Interviewer: The target is the Archease domain-containing protein from Candidatus Lokiarchaeota.

Target sequence: MEKNNLFSGYEFLNHPADVWVHAWGKTFEEAIENCVYSLMETMFEGSIIESKITRDIVIEEETKGSLLVAFLSEFLYIFDTDYLIFNHVKIDPIITNSAGKIELHAKCQGEVFDQLKHIPDIEVKAITYSYLEINEEKNRTEIKIVYDI

Starting antibody Fv, numbered sequentially along each chain: VH: EVQLLESGGGVVQPGGSLRLSCAASGFAFLVSVMNWVRQAPGRGLEWVSAIKGKSGTSYYADSVKGRFTISRDNSKNTLYLQMNSLRAEDTAVYYCAKTKSRFPPGGFVSWLEYWGQGTLVTVSS VL: DIVMTQSPLSLPVTPGEPASISCRSSQSLLSSGGYNLLDWYLQKPGQSPQLLIYLASNRYSGVPDRFSGSGSGTDFTLKISRVEAEDVGVYYCMQGLQYPRTFGQGTRLEIK

Modelled complex:
Amino acid sequence: MEKNNLFSGYEFLNHPADVWVHAWGKTFEEAIENCVYSLMETMFEGSIIESKITRDIVIEEETKGSLLVAFLSEFLYIFDTDYLIFNHVKIDPIITNSAGKIELHAKCQGEVFDQLKHIPDIEVKAITYSYLEINEEKNRTEIKIVYDI
Amino acid sequence: EVQLLESGGGVVQPGGSLRLSCAASGFAFLVSVMNWVRQAPGRGLEWVSAIKGKSGTSYYADSVKGRFTISRDNSKNTLYLQMNSLRAEDTAVYYCAKTKSRFPPGGFVSWLEYWGQGTLVTVSS
Amino acid sequence: DIVMTQSPLSLPVTPGEPASISCRSSQSLLSSGGYNLLDWYLQKPGQSPQLLIYLASNRYSGVPDRFSGSGSGTDFTLKISRVEAEDVGVYYCMQGLQYPRTFGQGTRLEIK
Repeated sequence: MEKNNLFSGYEFLNHPADVWVHAWGKTFEEAIENCVYSLMETMFEGSIIESKITRDIVIEEETKGSLLVAFLSEFLYIFDTDYLIFNHVKIDPIITNSAGKIELHAKCQGEVFDQLKHIPDIEVKAITYSYLEINEEKNRTEIKIVYDI
Repeated sequence: EVQLLESGGGVVQPGGSLRLSCAASGFAFLVSVMNWVRQAPGRGLEWVSAIKGKSGTSYYADSVKGRFTISRDNSKNTLYLQMNSLRAEDTAVYYCAKTKSRFPPGGFVSWLEYWGQGTLVTVSS
Repeated sequence: DIVMTQSPLSLPVTPGEPASISCRSSQSLLSSGGYNLLDWYLQKPGQSPQLLIYLASNRYSGVPDRFSGSGSGTDFTLKISRVEAEDVGVYYCMQGLQYPRTFGQGTRLEIK
């Protein structure tokens, strides 16, 4: 069962100009996964995306904030360059590597964008640091983030 | 608190036109698919039209295609339905409804989460 | 278009007794992701419709436990384990798989 529930999900917050997201999960990794799903809803609302291709993503950053922004930005980049869109993202436990940086490994599934099948809605220009919040508790992480449109 | 308030209903002659409005508040209107659903007197519900948040991609029931135009003004958080070439069978209460969308692992899902109180359109001579 | 067929169309029920409403679709409502895109709405007398059940079996916030949804593919059921006076109204199923969205004809539940 995928459904939004008290322990995992996302919702859109009312913002005058951009897309403002509140995502949560039991872990930071799960909350980030829900950010990706909110991004796919923003860009491709209503589209049926099939699991035909697997893409691995590795991101390395100094802070959890920069890691989140870099990871979500990667989806914008991959769409612009390879026309890939995703219906599933699984993030391995985030680690600190030997260089002291934090490292995210994700396995993503989806397919090549097809304008006859996938109907775009909102173009996202950038993932931003505006109003960025990451609140981690023992069994719950909450993220608030703005997508520039 | 989510609010959807329809207006613009009234009495009109066959062949006439009306424009319905739905004032929305309490949610992120821009990202929400909005719908019109109607109910003729003593009859069941009929979905009429939907429009995506920003792209303007719109969908219509066959019974209204070519005569009705759904639109939105995101700066005013307002949904519209322009109804032209009205017929007696268009007589109904028209409801504004907000889609709730989710993009769970494996696919997109949606349902009609919030409904307004409706506005009555009567087409008669 | 997906045709939604409800039965019965009229359902008189003695208070405290169970009720069951059937909804059948002309094609499977099971998405490629494994979700049944079938929702149930209640329209109480003089009111707007309100969501009861989404995705076949999930109760919406504030809906009492006596309501339950089940089914998959083309056949779906809404059950009320013990009908109360406040449950009077017309129940509609709706498919969310494709446009146009389509409703069943409605089932009028009344206390007898």

Designer: All structures and binding outcomes here are computer predictions, not measurements.

Interviewer: Is the first trial, heavy-chain A28V, predicted to improve on the starting design?

Designer: No, it's a step backward. In CDR-H1, alanine rests against target F12. Valine keeps that contact and reaches target L13 and N14, while light-chain Y35 picks up target M1. The added contacts don't explain the decline, though a branched side chain may fit awkwardly here. The start remains the incumbent.

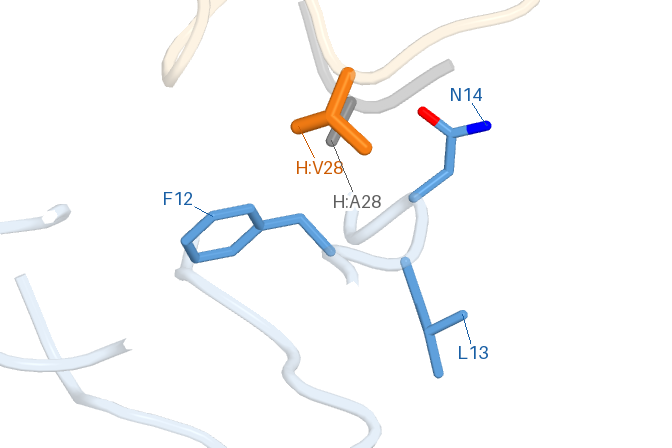
Heavy-chain A28V beside target F12, L13 and N14, with the old side chain gray, the new one orange and target residues blue. Each close-up shows one of several predicted models, with close polar atoms joined by dashes; the text counts only contacts that most of the models share.

Interviewer: Where does heavy-chain A28G land relative to the incumbent?

Designer: Below it, in the prediction. Glycine trades side-chain packing on target F12 for a backbone hydrogen bond. Some neighbors gain packing, but heavy-chain K52 and G53 lose hydrogen bonds to target I119 and D121, and heavy-chain T57 leaves I119. Alanine's methyl may help keep these loops seated.

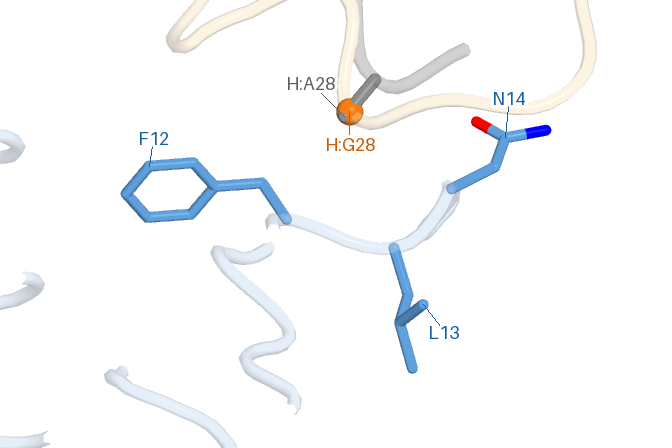
Heavy-chain A28G with target F12, L13 and N14.

Interviewer: If we make heavy-chain P105F, do we lose affinity?

Designer: Yes, predicted affinity falls sharply. This CDR-H3 proline lies against target Y37 and H88, and phenylalanine keeps only H88. Proline also restricts the backbone, so the mutation probably costs both a snug fit and some loop shape.

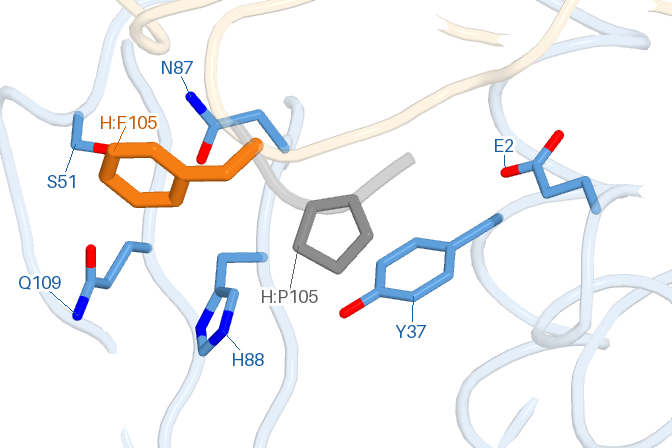
Heavy-chain P105F with target Y37, N87, H88 and nearby residues.

Interviewer: Is heavy-chain T57L a weaker or stronger partner for the target?

Designer: Weaker, the model suggests. Threonine and leucine both touch target I119 from CDR-H2, so the contacts don't explain it. Offering a hydrophobic neighbor a greasier side chain isn't automatically a gain.

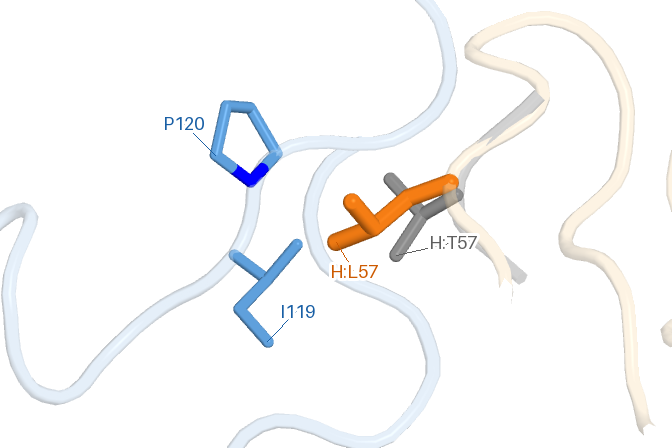
Heavy-chain T57L with target I119 and P120.

Interviewer: Is heavy-chain P104R bad news for binding?

Designer: No, it's predicted to be neutral. At this CDR-H3 position, proline and arginine each only graze target N87, though heavy-chain F103 loses its contact with target I49. A side chain so little engaged presumably has room to vary. The incumbent keeps its proline.

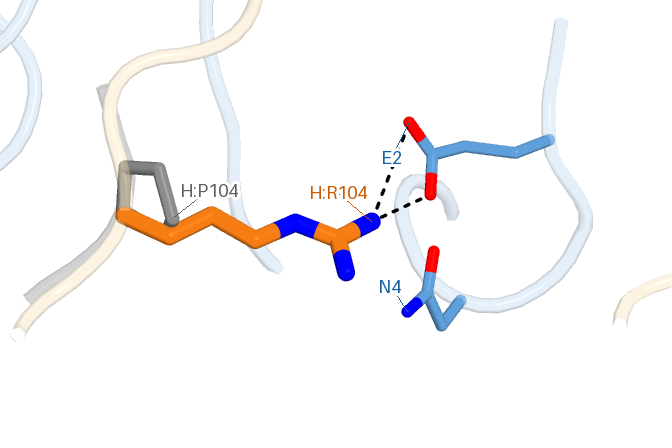
Heavy-chain P104R with target E2 and N4.

Interviewer: Is heavy-chain V31Y expected to be an improvement?

Designer: No, a large step backward. This CDR-H1 valine nestles against target F12 and V19, both hydrophobic strand residues. With tyrosine, the model can't place the antibody reliably, so I have no new contacts to describe. The ring is plausibly too big for the space.

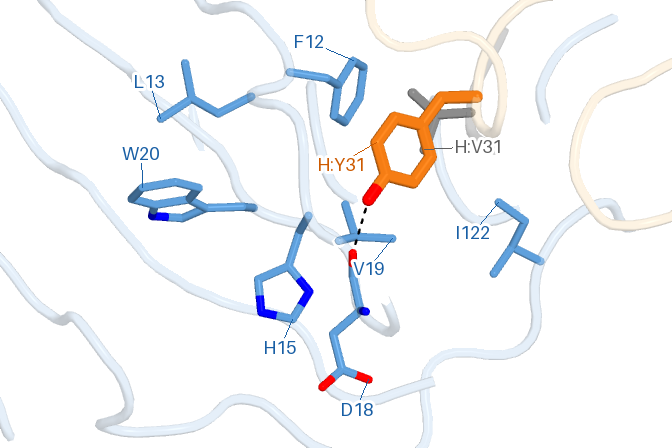
Heavy-chain V31Y with target F12, V19, I122 and their neighbors.

Interviewer: Where does heavy-chain F103V land?

Designer: Far below the incumbent, as modelled. From CDR-H3, phenylalanine contacts target Y37, M40, I49 and N87, while its backbone hydrogen-bonds to target Y10. The valine variant has no dependable binding geometry. I infer that the ring is an anchor, filling a largely hydrophobic site that valine is too short to span.

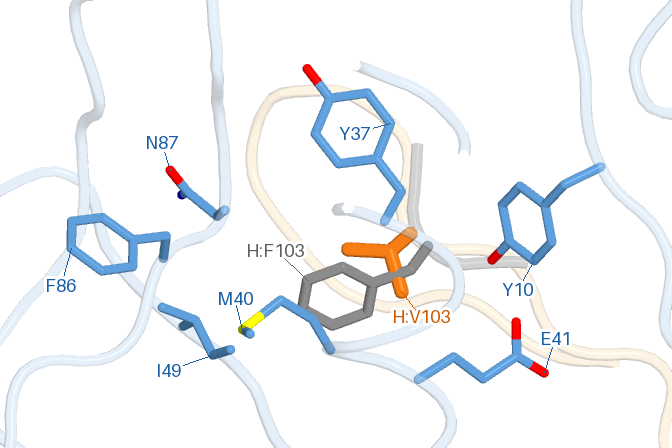
Heavy-chain F103V with target Y10, Y37, M40, I49, N87 and nearby residues.

Interviewer: Does heavy-chain A28H cost us affinity?

Designer: Yes, a great deal by prediction. Alanine sits neatly on target F12, whereas histidine leaves the whole arrangement uncertain. With valine and glycine also trailing, the position seems to suit a methyl group, with little tolerance for more or less.

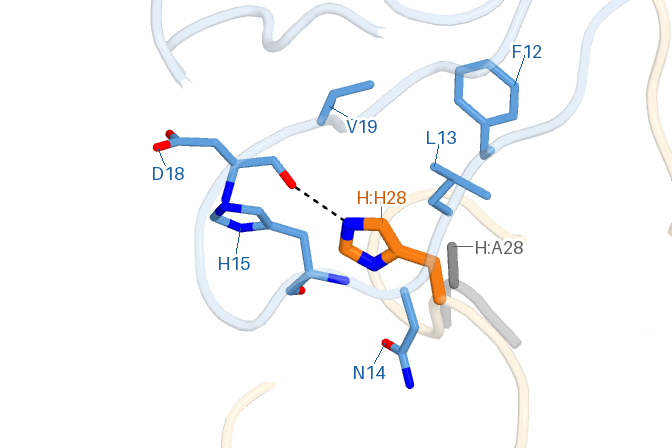
Heavy-chain A28H with target F12, L13, N14 and their neighbors.

Interviewer: Does light-chain L55Y make a weaker or stronger partner?

Designer: Much weaker, it appears from the prediction. This CDR-L2 leucine only brushes target E2, yet tyrosine yields no trustworthy complex. Losing so faint a contact hardly explains that. Perhaps the ring crowds the target's N-terminal segment.

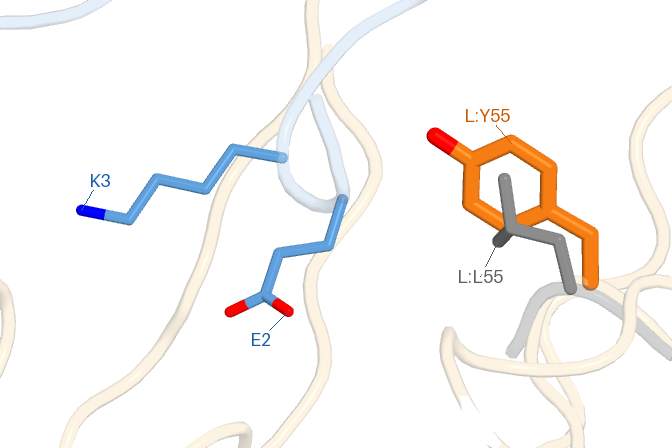
Light-chain L55Y with target E2 and K3.

Interviewer: Is light-chain L55V bad news for binding?

Designer: No, good news: predicted binding rises. Where leucine skims target E2, valine packs against target F7. Heavy-chain P104 also meets F7, and heavy-chain K100 and R102 form salt bridges with target E11. A compact hydrophobic side chain may let the target's N-terminal loop settle closer, which would fit tyrosine's result too. This variant becomes the incumbent.

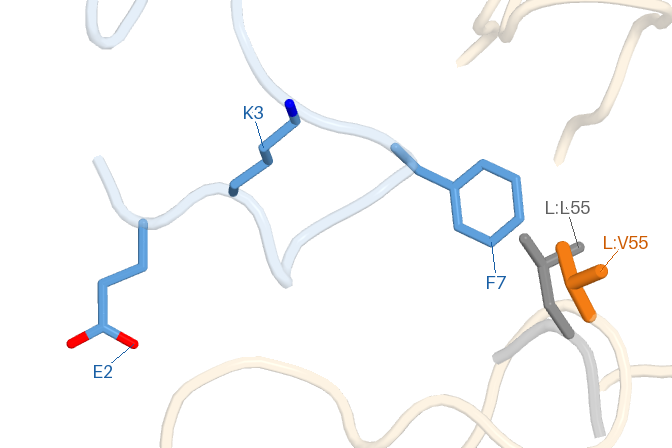
Light-chain L55V with target E2, K3 and F7.

Interviewer: With that valine in place, is heavy-chain K52R a predicted improvement?

Designer: No, it's a step back. The CDR-H2 lysine hydrogen-bonds to the backbones of target E45 and I119 and lies against I119 and D121. Arginine keeps the E45 bond and I119 packing but loses the rest. The charge is unchanged, so lysine's smaller tip probably fits better between these target loops.

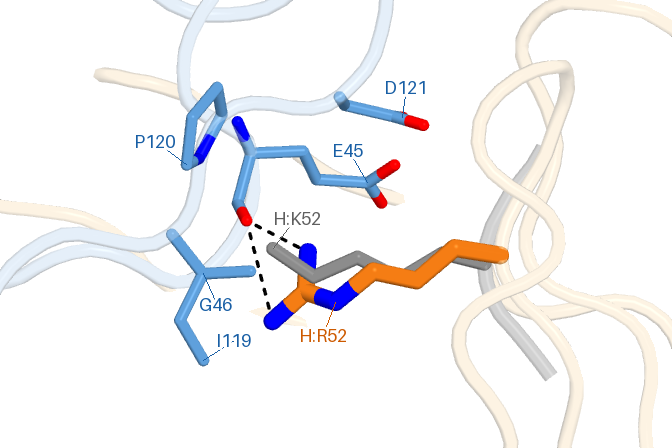
Heavy-chain K52R with target E45, I119, D121 and adjacent residues.

Interviewer: Where does light-chain Y54E stand against the incumbent?

Designer: Far below it in predicted binding. This framework tyrosine packs against target F7, while glutamate finds no lasting contact and the antibody shifts. Heavy-chain R102 leaves target Y10 for N4, and heavy-chain K100 loses its salt bridge to target E11. Heavy-chain F103 gains target F86, but a carboxylate seems a poor substitute for the ring supporting F7.

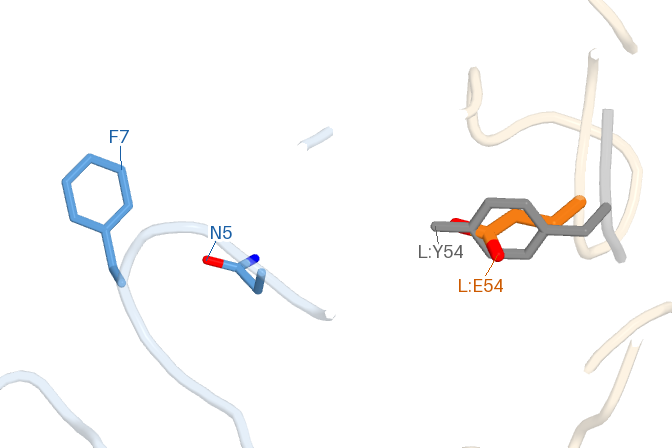
Light-chain Y54E with target N5 and F7.

Interviewer: If we make heavy-chain G53R, does affinity drop?

Designer: No, predicted affinity is about the same. The CDR-H2 glycine offers a backbone hydrogen bond to target D121. Arginine instead forms salt bridges with target E41 and D121, plus further hydrogen bonds and packing. However, heavy-chain K52 loses its bond to target I119, and heavy-chain S55 and T57 lose packing on target D121 and I119. The gains and losses may cancel, and glycine stays.

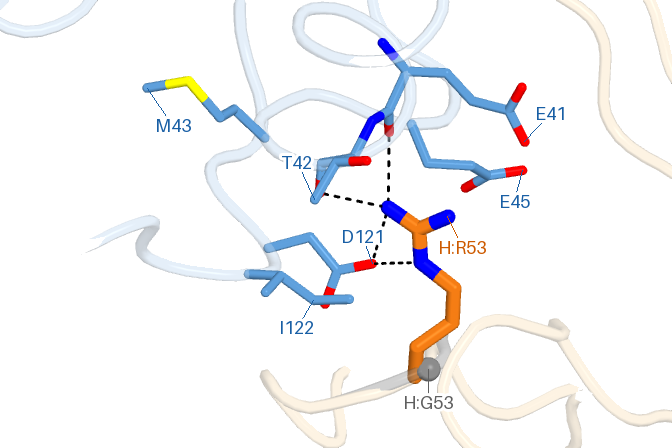
Heavy-chain G53R with target E41, T42, E45, D121 and their neighbors.

Interviewer: Is heavy-chain S101V a weaker or stronger partner?

Designer: It's predicted to be far weaker. This CDR-H3 serine sits against target E41 and E45 and hydrogen-bonds to E45. With valine, no convincing placement emerges. Removing a hydroxyl and pushing a hydrophobic branch between glutamates is the likely problem.

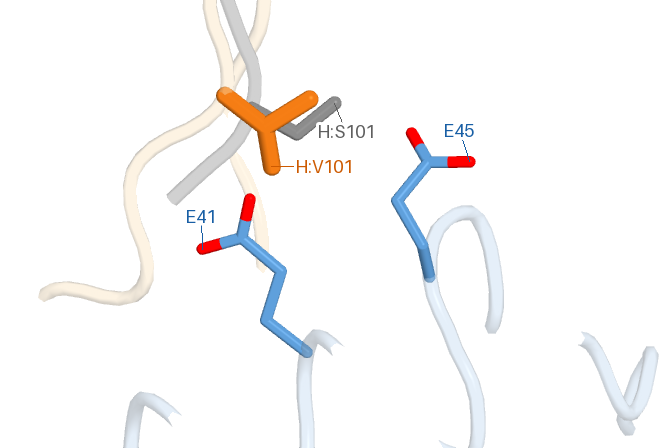
Heavy-chain S101V with target E41 and E45.

Interviewer: And is heavy-chain R102H bad news?

Designer: No, computed binding improves. The CDR-H3 arginine hydrogen-bonds to the backbones of target F7 and Y10 and forms salt bridges with target E11 and E41. Histidine gives those up but keeps packing on F7 and Y10, adding contact with target S8 and a hydrogen bond to its backbone. Heavy-chain K100 also loses its bridge to E11. A compact ring's fit against this loop may be worth more than those charge pairs. This becomes the incumbent.

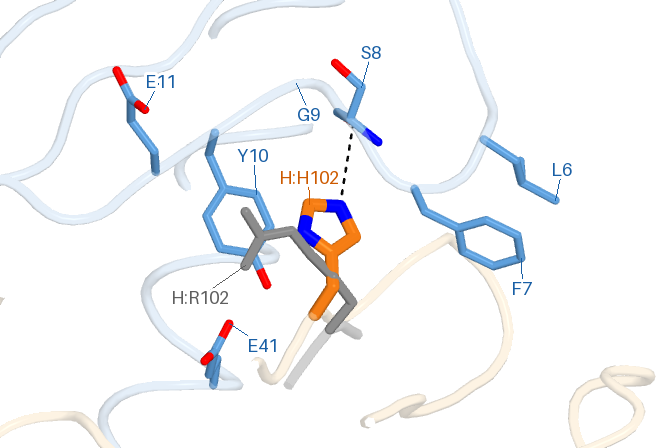
Heavy-chain R102H with target F7, S8, Y10, E11, E41 and nearby residues.

Interviewer: Which design is best overall?

Designer: The one carrying light-chain L55V and heavy-chain R102H. It is predicted to bind far better than the start, with a confidently modelled interface.

Final sequence: VH: EVQLLESGGGVVQPGGSLRLSCAASGFAFLVSVMNWVRQAPGRGLEWVSAIKGKSGTSYYADSVKGRFTISRDNSKNTLYLQMNSLRAEDTAVYYCAKTKSHFPPGGFVSWLEYWGQGTLVTVSS VL: DIVMTQSPLSLPVTPGEPASISCRSSQSLLSSGGYNLLDWYLQKPGQSPQLLIYVASNRYSGVPDRFSGSGSGTDFTLKISRVEAEDVGVYYCMQGLQYPRTFGQGTRLEIK

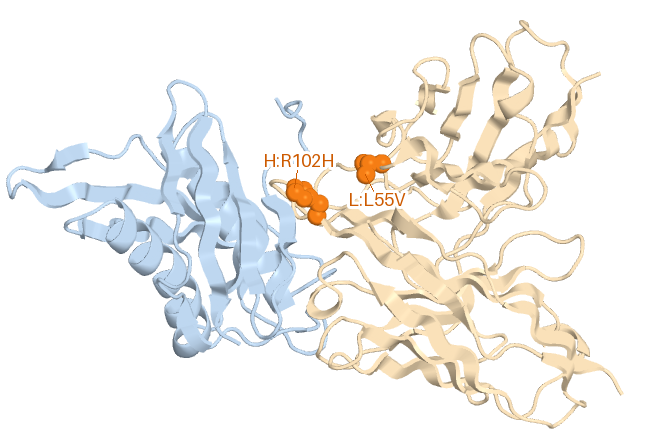
The whole final complex, with the target pale blue, the antibody pale orange and the side chains that differ from the start as orange spheres.

Interviewer: What does this target want from a binder?

Designer: The predictions favor a large aromatic at heavy-chain 103, against target Y37, M40 and I49, with proline at heavy-chain 105 beside Y37. They also favor enclosing target F7, using the ring of light-chain Y54, a compact valine at light-chain 55 and histidine at heavy-chain 102. Heavy-chain P104 joins that cluster, so its tolerance of arginine before F7 is engaged may not carry over.

Target F12 suits small hydrophobic partners: alanine at heavy-chain 28 and valine at 31. Around target E45, I119 and D121, the preference is for well-placed polar groups, namely heavy-chain S101 and K52, with threonine preferred to leucine at heavy-chain 57.

The predictions argue against bulky rings at heavy-chain 28 and 31 or light-chain 55, shrinking heavy-chain F103, putting an acid against target F7, and replacing heavy-chain S101 with a hydrophobic branch. Extra contacts and salt bridges alone don't ensure stronger predicted binding, especially when neighboring residues lose theirs.